User: The target is a MerR family transcriptional regulator from Bacilli: MYTINDVAQFFSVSPYTLRFYAKKELFPNILRNKQNARLFSDKDLEYVEMVLALRHTGMSLPSIKNYIDLCALGDQSISERLNIIKNELNNAEEKVRDSIKQRDILQKKLSYYEKAIDNGETNVTWSTQHHFH

The starting design is an 85-residue minibinder: MSAEERRHARFVARLHIGLAERVLRGGSLREKRQAIAIAEKFAAKYGEVFGELYEVLKASLNADEEEARRVLERAIRELEEALRQ

Where do they meet?

Model: Binder helices 1 and 2 cover a hydrophobic patch formed by target Y2, F10, F11 and L45, bordered by the target's acidic D6, D42, E46 and E49. Every structure and effect on binding described here is computed, not measured in an experiment.

User: What does H8R do in binder helix 1?

Model: H8 rests against target K43 and hydrogen-bonds to E46. The substitution is predicted to be beneficial, and this design becomes the current lead. R8 forms a salt bridge with target E46 and touches D42 and K43, while binder Q34 gains a hydrogen bond to target Q9. Arginine probably suits this acidic edge better than histidine does.

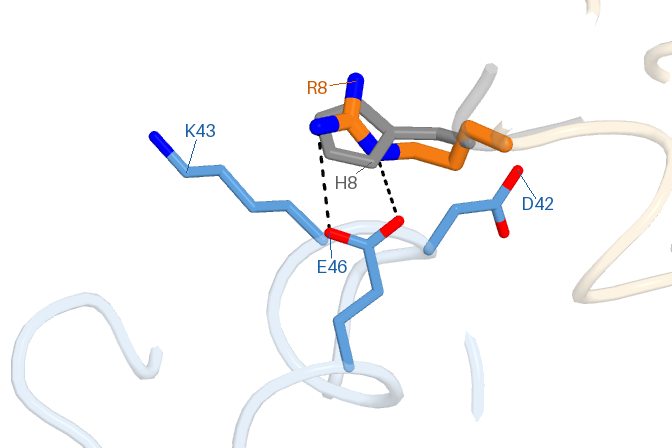
H8R is shown with the old side chain in gray, the new one in orange, and target D42, K43 and E46 in blue. These views use one predicted model apiece and draw its polar contacts as dashes; only those that persist from model to model count as bonds in the text.

User: What about F11L, L15K and L19V?

Model: Along helix 1, binder F11 contacts target L45, E46 and E49; L15 contacts target F10, F11 and L45; and L19 contacts target Q9 and F10. Computed binding goes down sharply. No reliable pose emerges, but smaller side chains and a buried lysine could plausibly spoil the hydrophobic center.

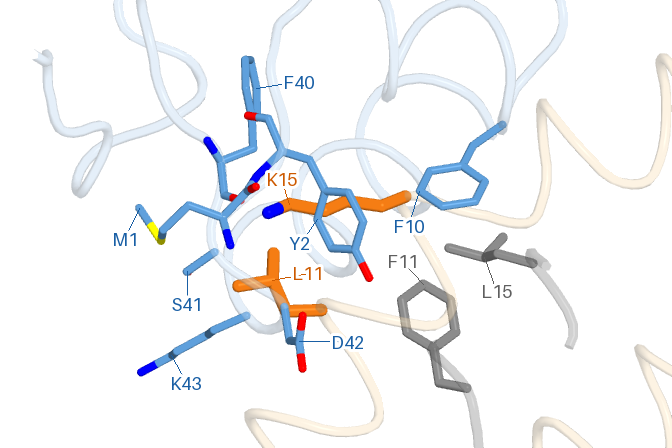
F11L and L15K are overlaid on the current lead's pose near target Y2, F10 and D42.

User: And R8K, F11K, H16M and I38N?

Model: R8 pairs with target E46, binder F11 covers target L45, and H16 touches target F10 and hydrogen-bonds to Y2. I38, on helix 2, meets target Y2, D6, Q9 and F10. This design is much less likely to bind. Its placement is uncertain, though making two hydrophobic contact residues polar is a likely cause.

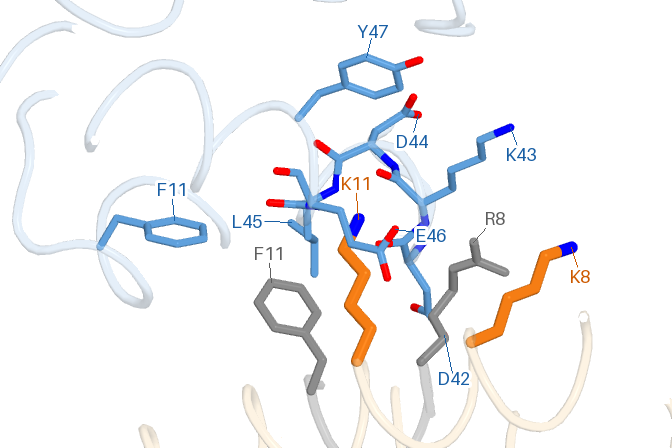
F11K and R8K are superimposed on the current lead's pose beside target D42, K43, L45 and E46.

User: How do A9M, I36L, A37R and K45H fare?

Model: A9 on helix 1 and I36 and A37 on helix 2 make no lasting contact, whereas K45 on helix 2 forms a salt bridge with target D42. The set is expected to reduce affinity. None of the new residues engages the target. Binder K41 also loses contact with target Y2, although the backbone of binder E31 gains a hydrogen bond to target Q9. The missing salt bridge may be responsible.

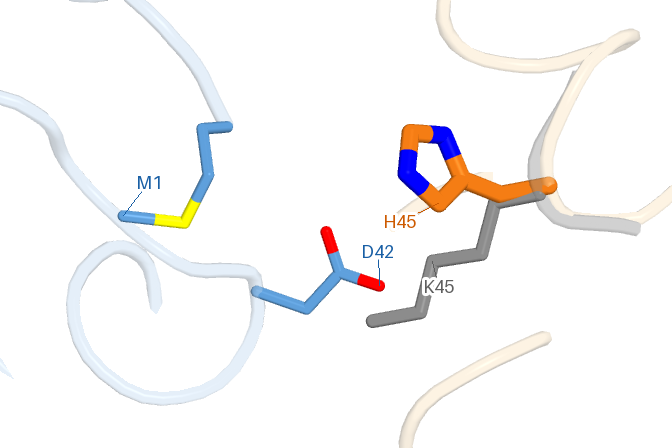
K45H is shown with target M1 and D42.

User: What does I36L do alone?

Model: I36 has no regular partner on the target. The substitution is predicted to be neutral and is not kept. Leucine finds no partner either, which suggests that the previous loss involves the other substitutions.

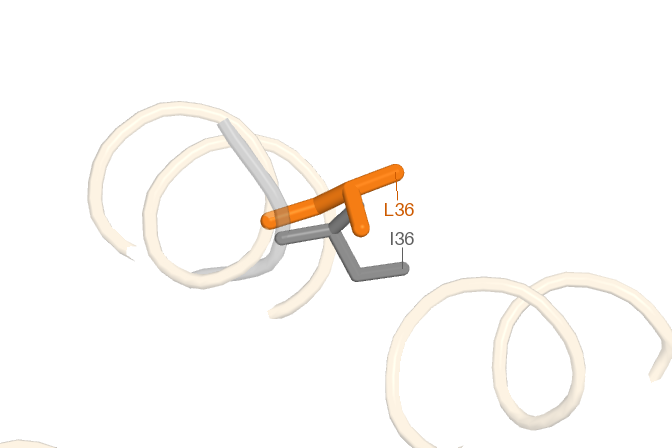
I36L is shown with no target residue close enough to draw.

User: What happens with R8Y, Q34I and K41R?

Model: R8 bridges to target E46. On helix 2, Q34 hydrogen-bonds to target Q9, and K41 lies against target Y2 while pairing with D6. The combination is predicted to be strongly deleterious, with no dependable pose. Tyrosine lacks the charge, isoleucine lacks a polar group and arginine may fit differently from lysine, but their effects cannot be separated.

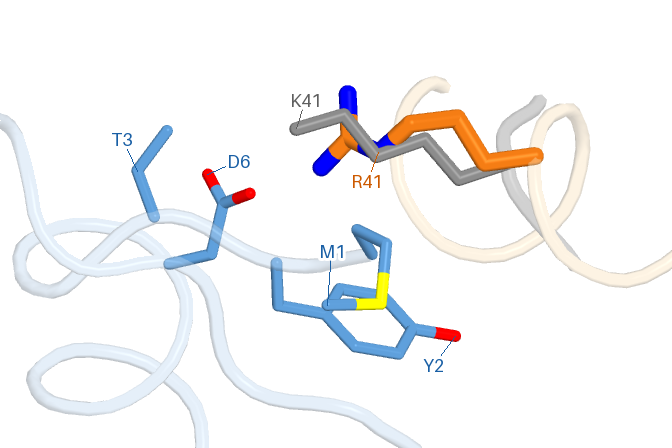
K41R is overlaid on the current lead's pose near target M1, Y2, T3 and D6.

User: And A3E, G18R, K32L and E48R?

Model: A3 and G18 on helix 1 and K32 and E48 on helix 2 all lack persistent target contacts. Computed binding goes up, and all four substitutions join H8R in the current lead. Of these, only R18 reaches the target, forming a salt bridge with E49. Binder R22 meanwhile loses hydrogen bonds to target S12 and the F10 backbone. The new charge pair is the likeliest source of the gain, although no design isolates it.

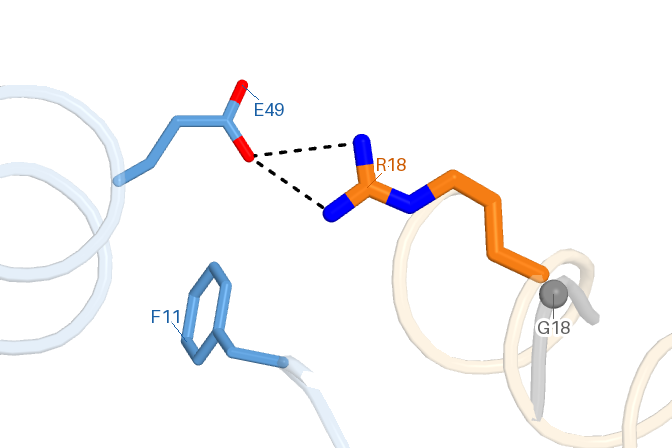
G18R is shown with target F11 and E49.

User: What about R8Q, R18Y, L19M and K45Y?

Model: Binder R8, R18 and K45 pair with target E46, E49 and D42 respectively, and L19 leans on target Q9 and F10. These changes are expected to reduce affinity greatly. The model cannot place this binder with confidence, perhaps because so much positive charge is withdrawn from the acidic border.

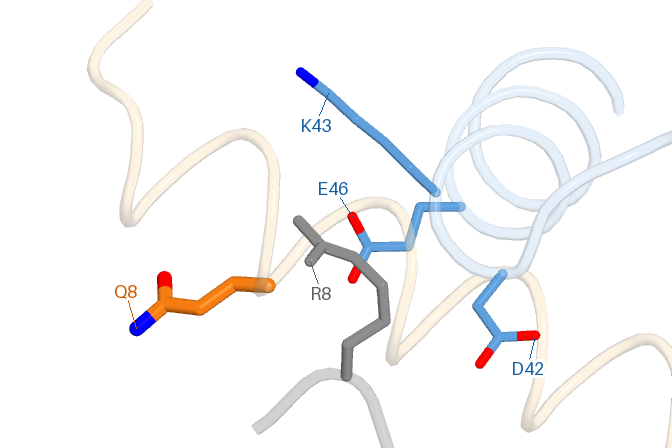
R8Q is superimposed on the current lead's pose beside target D42, K43 and E46.

User: How about F11R, V12R, H16F and K41I?

Model: Binder F11 and V12 both contact target L45, H16 hydrogen-bonds to target Y2, and K41 pairs with target D6. By the model, this design is far less likely to bind, and its pose is unresolved. Arginines probably fit poorly over the target's leucine, while phenylalanine and isoleucine cannot supply the polar bonds they replace.

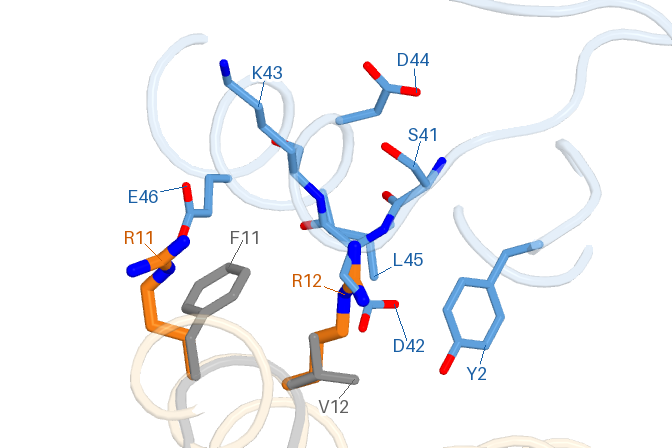
V12R and F11R are overlaid on the current lead's pose near target Y2, D42, L45 and E46.

User: What do R18Q, Q34N, K41D and K45Q do?

Model: R18, K41 and K45 form salt bridges with target E49, D6 and D42, while Q34 only grazes target Q9. Computed binding falls steeply. There is no trustworthy pose to inspect, but those salt bridges become impossible, and an aspartate at position 41 may repel target D6.

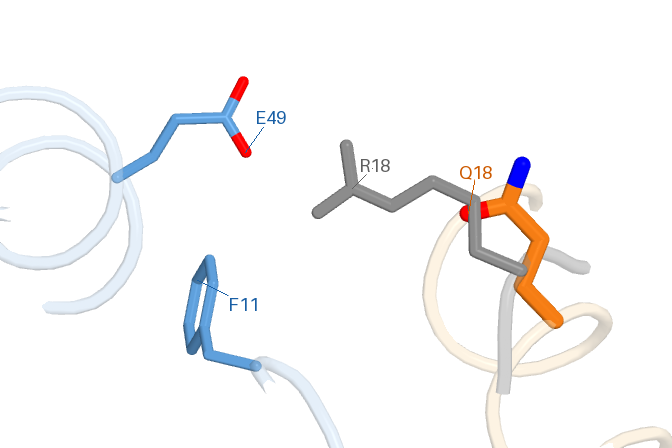
R18Q is placed on the current lead's pose beside target F11 and E49.

User: And E21R, Q34S and L61P?

Model: Q34 brushes target Q9, while E21 on helix 1 and L61 in a loop have no consistent target contact. The set is expected to enhance affinity, and all three enter the current lead. S34 hydrogen-bonds to target Q9, and binder V12 regains contact with target Y2. Serine may position its short polar side chain well. R21 and P61 stay out of contact, though effects on overall charge or loop rigidity could contribute.

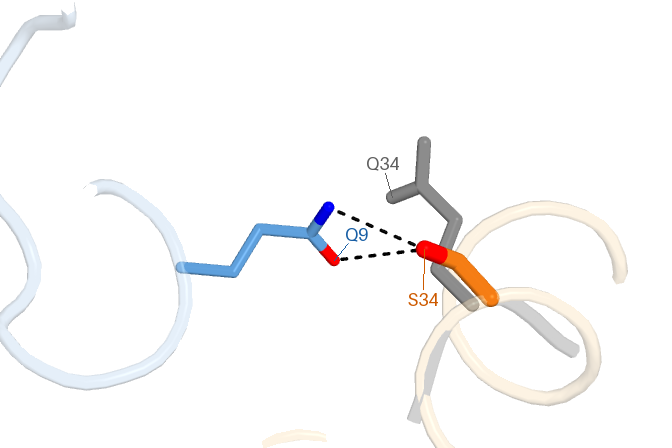
Q34S is shown with target Q9.

User: What comes of L15R, K41H, K45L and Y46A?

Model: L15 sits against target F10, F11 and L45. On helix 2, K41 pairs with target D6, and K45 and Y46 both bond to target D42. The predicted effect is severely deleterious, and no clear pose is found. A charge in the hydrophobic center probably compounds the loss of partners for both aspartates.

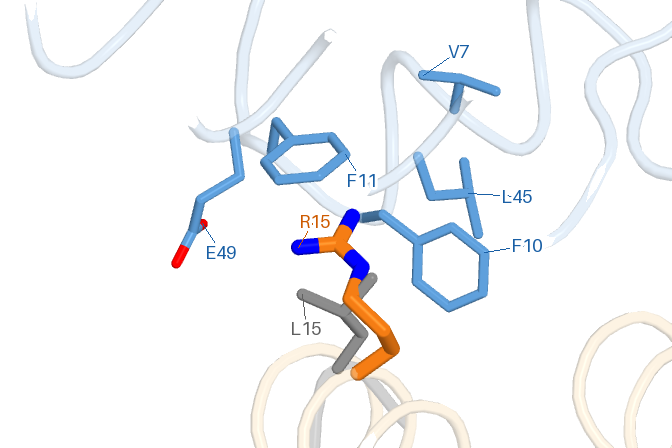
L15R is overlaid on the current lead's pose among target V7, F10, F11, L45 and E49.

User: How do F11R, L15W and Y46H fare?

Model: Binder F11 and L15 share the surface around target L45, and Y46 hydrogen-bonds to target D42. Computed binding drops a long way. R11 forms a salt bridge with target E49, and W15 covers the hydrophobic patch and hydrogen-bonds to that same glutamate. However, binder positions 11 and 12 lose target L45, V12 also loses target Y2, R7 loses target E46, and H46 has no stable contact. The new interactions apparently cannot make up for those lost.

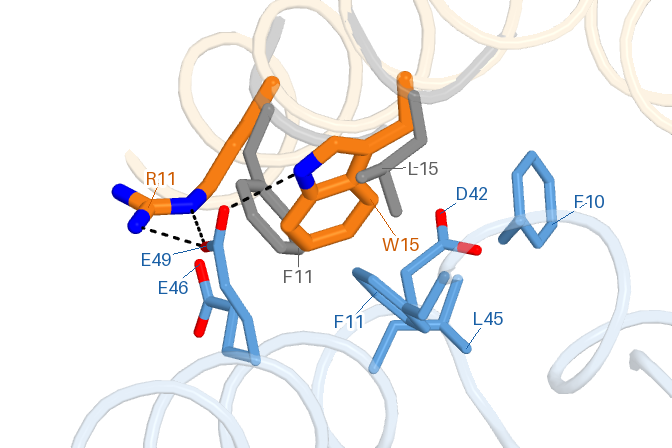
L15W and F11R are shown with target F10, F11, D42, L45, E46 and E49.

User: What does K41H do alone?

Model: K41 touches target Y2 and forms a salt bridge with D6. This single substitution is predicted to be strongly deleterious. H41 still touches target Y2, but the salt bridge disappears, as does binder V12's contact with that tyrosine. Histidine is shorter and mostly uncharged, suggesting that a well-placed charge beside target D6 matters greatly.

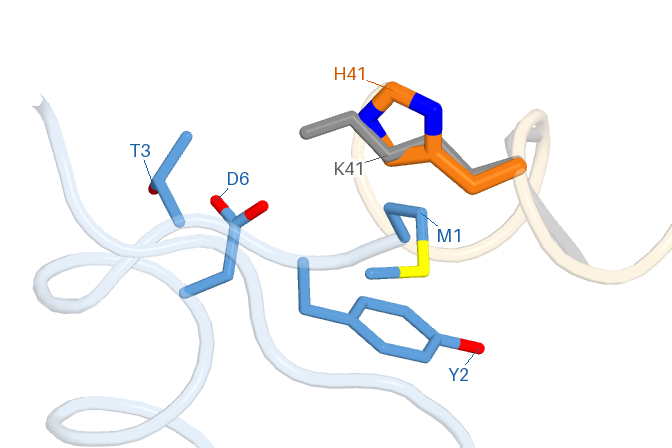
K41H is shown with target M1, Y2, T3 and D6.

User: What about R7W, V12L, H16Y and K45M?

Model: R7, on helix 1, pairs with target E46, and K45 with target D42. V12 touches target Y2, D42 and L45, and H16 meets target Y2 and F10. A large reduction in affinity is expected. The binder moves to another surface, with W7 near target H56, L12 at target E88, Y16 on target L82 and I85, and M45 by target L89. Lost charges and added bulk may disfavor the original site.

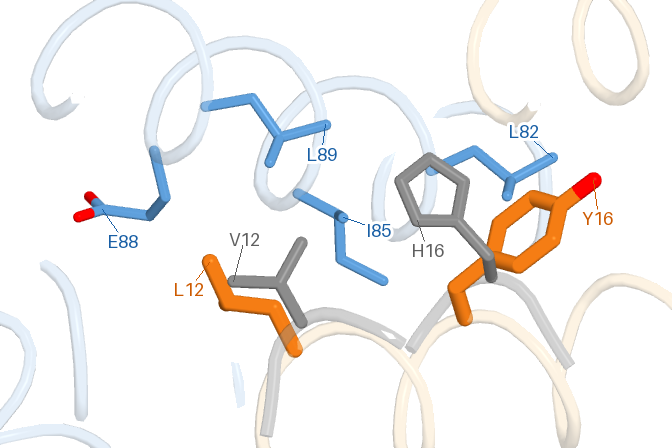
V12L and H16Y are shown near target L82, I85, E88 and L89, with the current lead overlaid on the variant's pose.

User: And R8T, H16N, K45R and A75L?

Model: R8 bridges to target E46, H16 contacts target Y2 and F10, and K45 bridges to target D42. A75, on helix 4, has no regular target contact. Computed binding is about unchanged, so the current lead stays. T8 hydrogen-bonds to target E46, N16 still touches target F10, and R45 preserves the bridge to target D42. Binder positions 12 and 16 lose target Y2, but binder E4 gains a salt bridge with target K43, which may compensate.

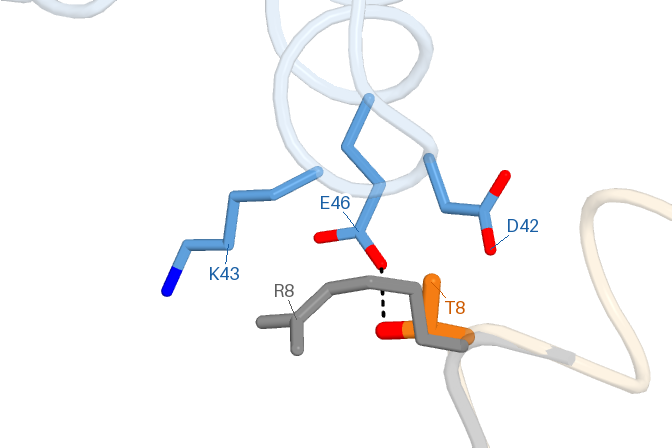
R8T is shown with target D42, K43 and E46.

User: Which design is best overall?

Model: It carries A3E, H8R, G18R, E21R, K32L, Q34S, E48R and L61P, and its predicted binding is far better than that of the starting design. Its sequence is: MSEEERRRARFVARLHIRLARRVLRGGSLRELRSAIAIAEKFAAKYGRVFGELYEVLKASPNADEEEARRVLERAIRELEEALRQ

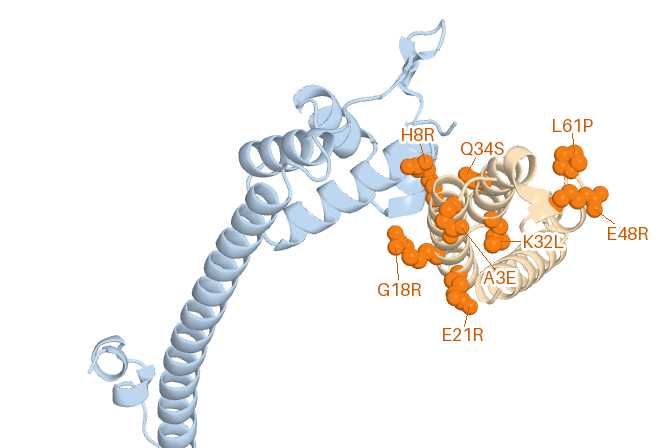
The final complex has the target in pale blue, the binder in pale orange, and side chains that differ from the start as orange spheres.

User: What does this target want from a binder?

Model: The predictions favor a hydrophobic center surrounded by positive charges. Binder F11, V12, L15, L19 and I38 cover the patch made by target Y2, F10, F11 and L45. Around them, K41 pairs with target D6, K45 with target D42, R7 and R8 with target E46, and R18 with target E49. Polar H16, S34 and Y46 add hydrogen bonds to target Y2, Q9 and D42 respectively.

The clearest evidence, from single substitutions, favors lysine over histidine at binder position 41 and arginine over histidine at position 8. Threonine at 8, asparagine at 16 and arginine at 45 are tolerated together.

The predictions disfavor charged residues at binder positions 11, 12 and 15, and the removal of partners for target D6 and D42. Most of that evidence comes from combined substitutions, so it supports the overall pattern more firmly than a rule for any one position.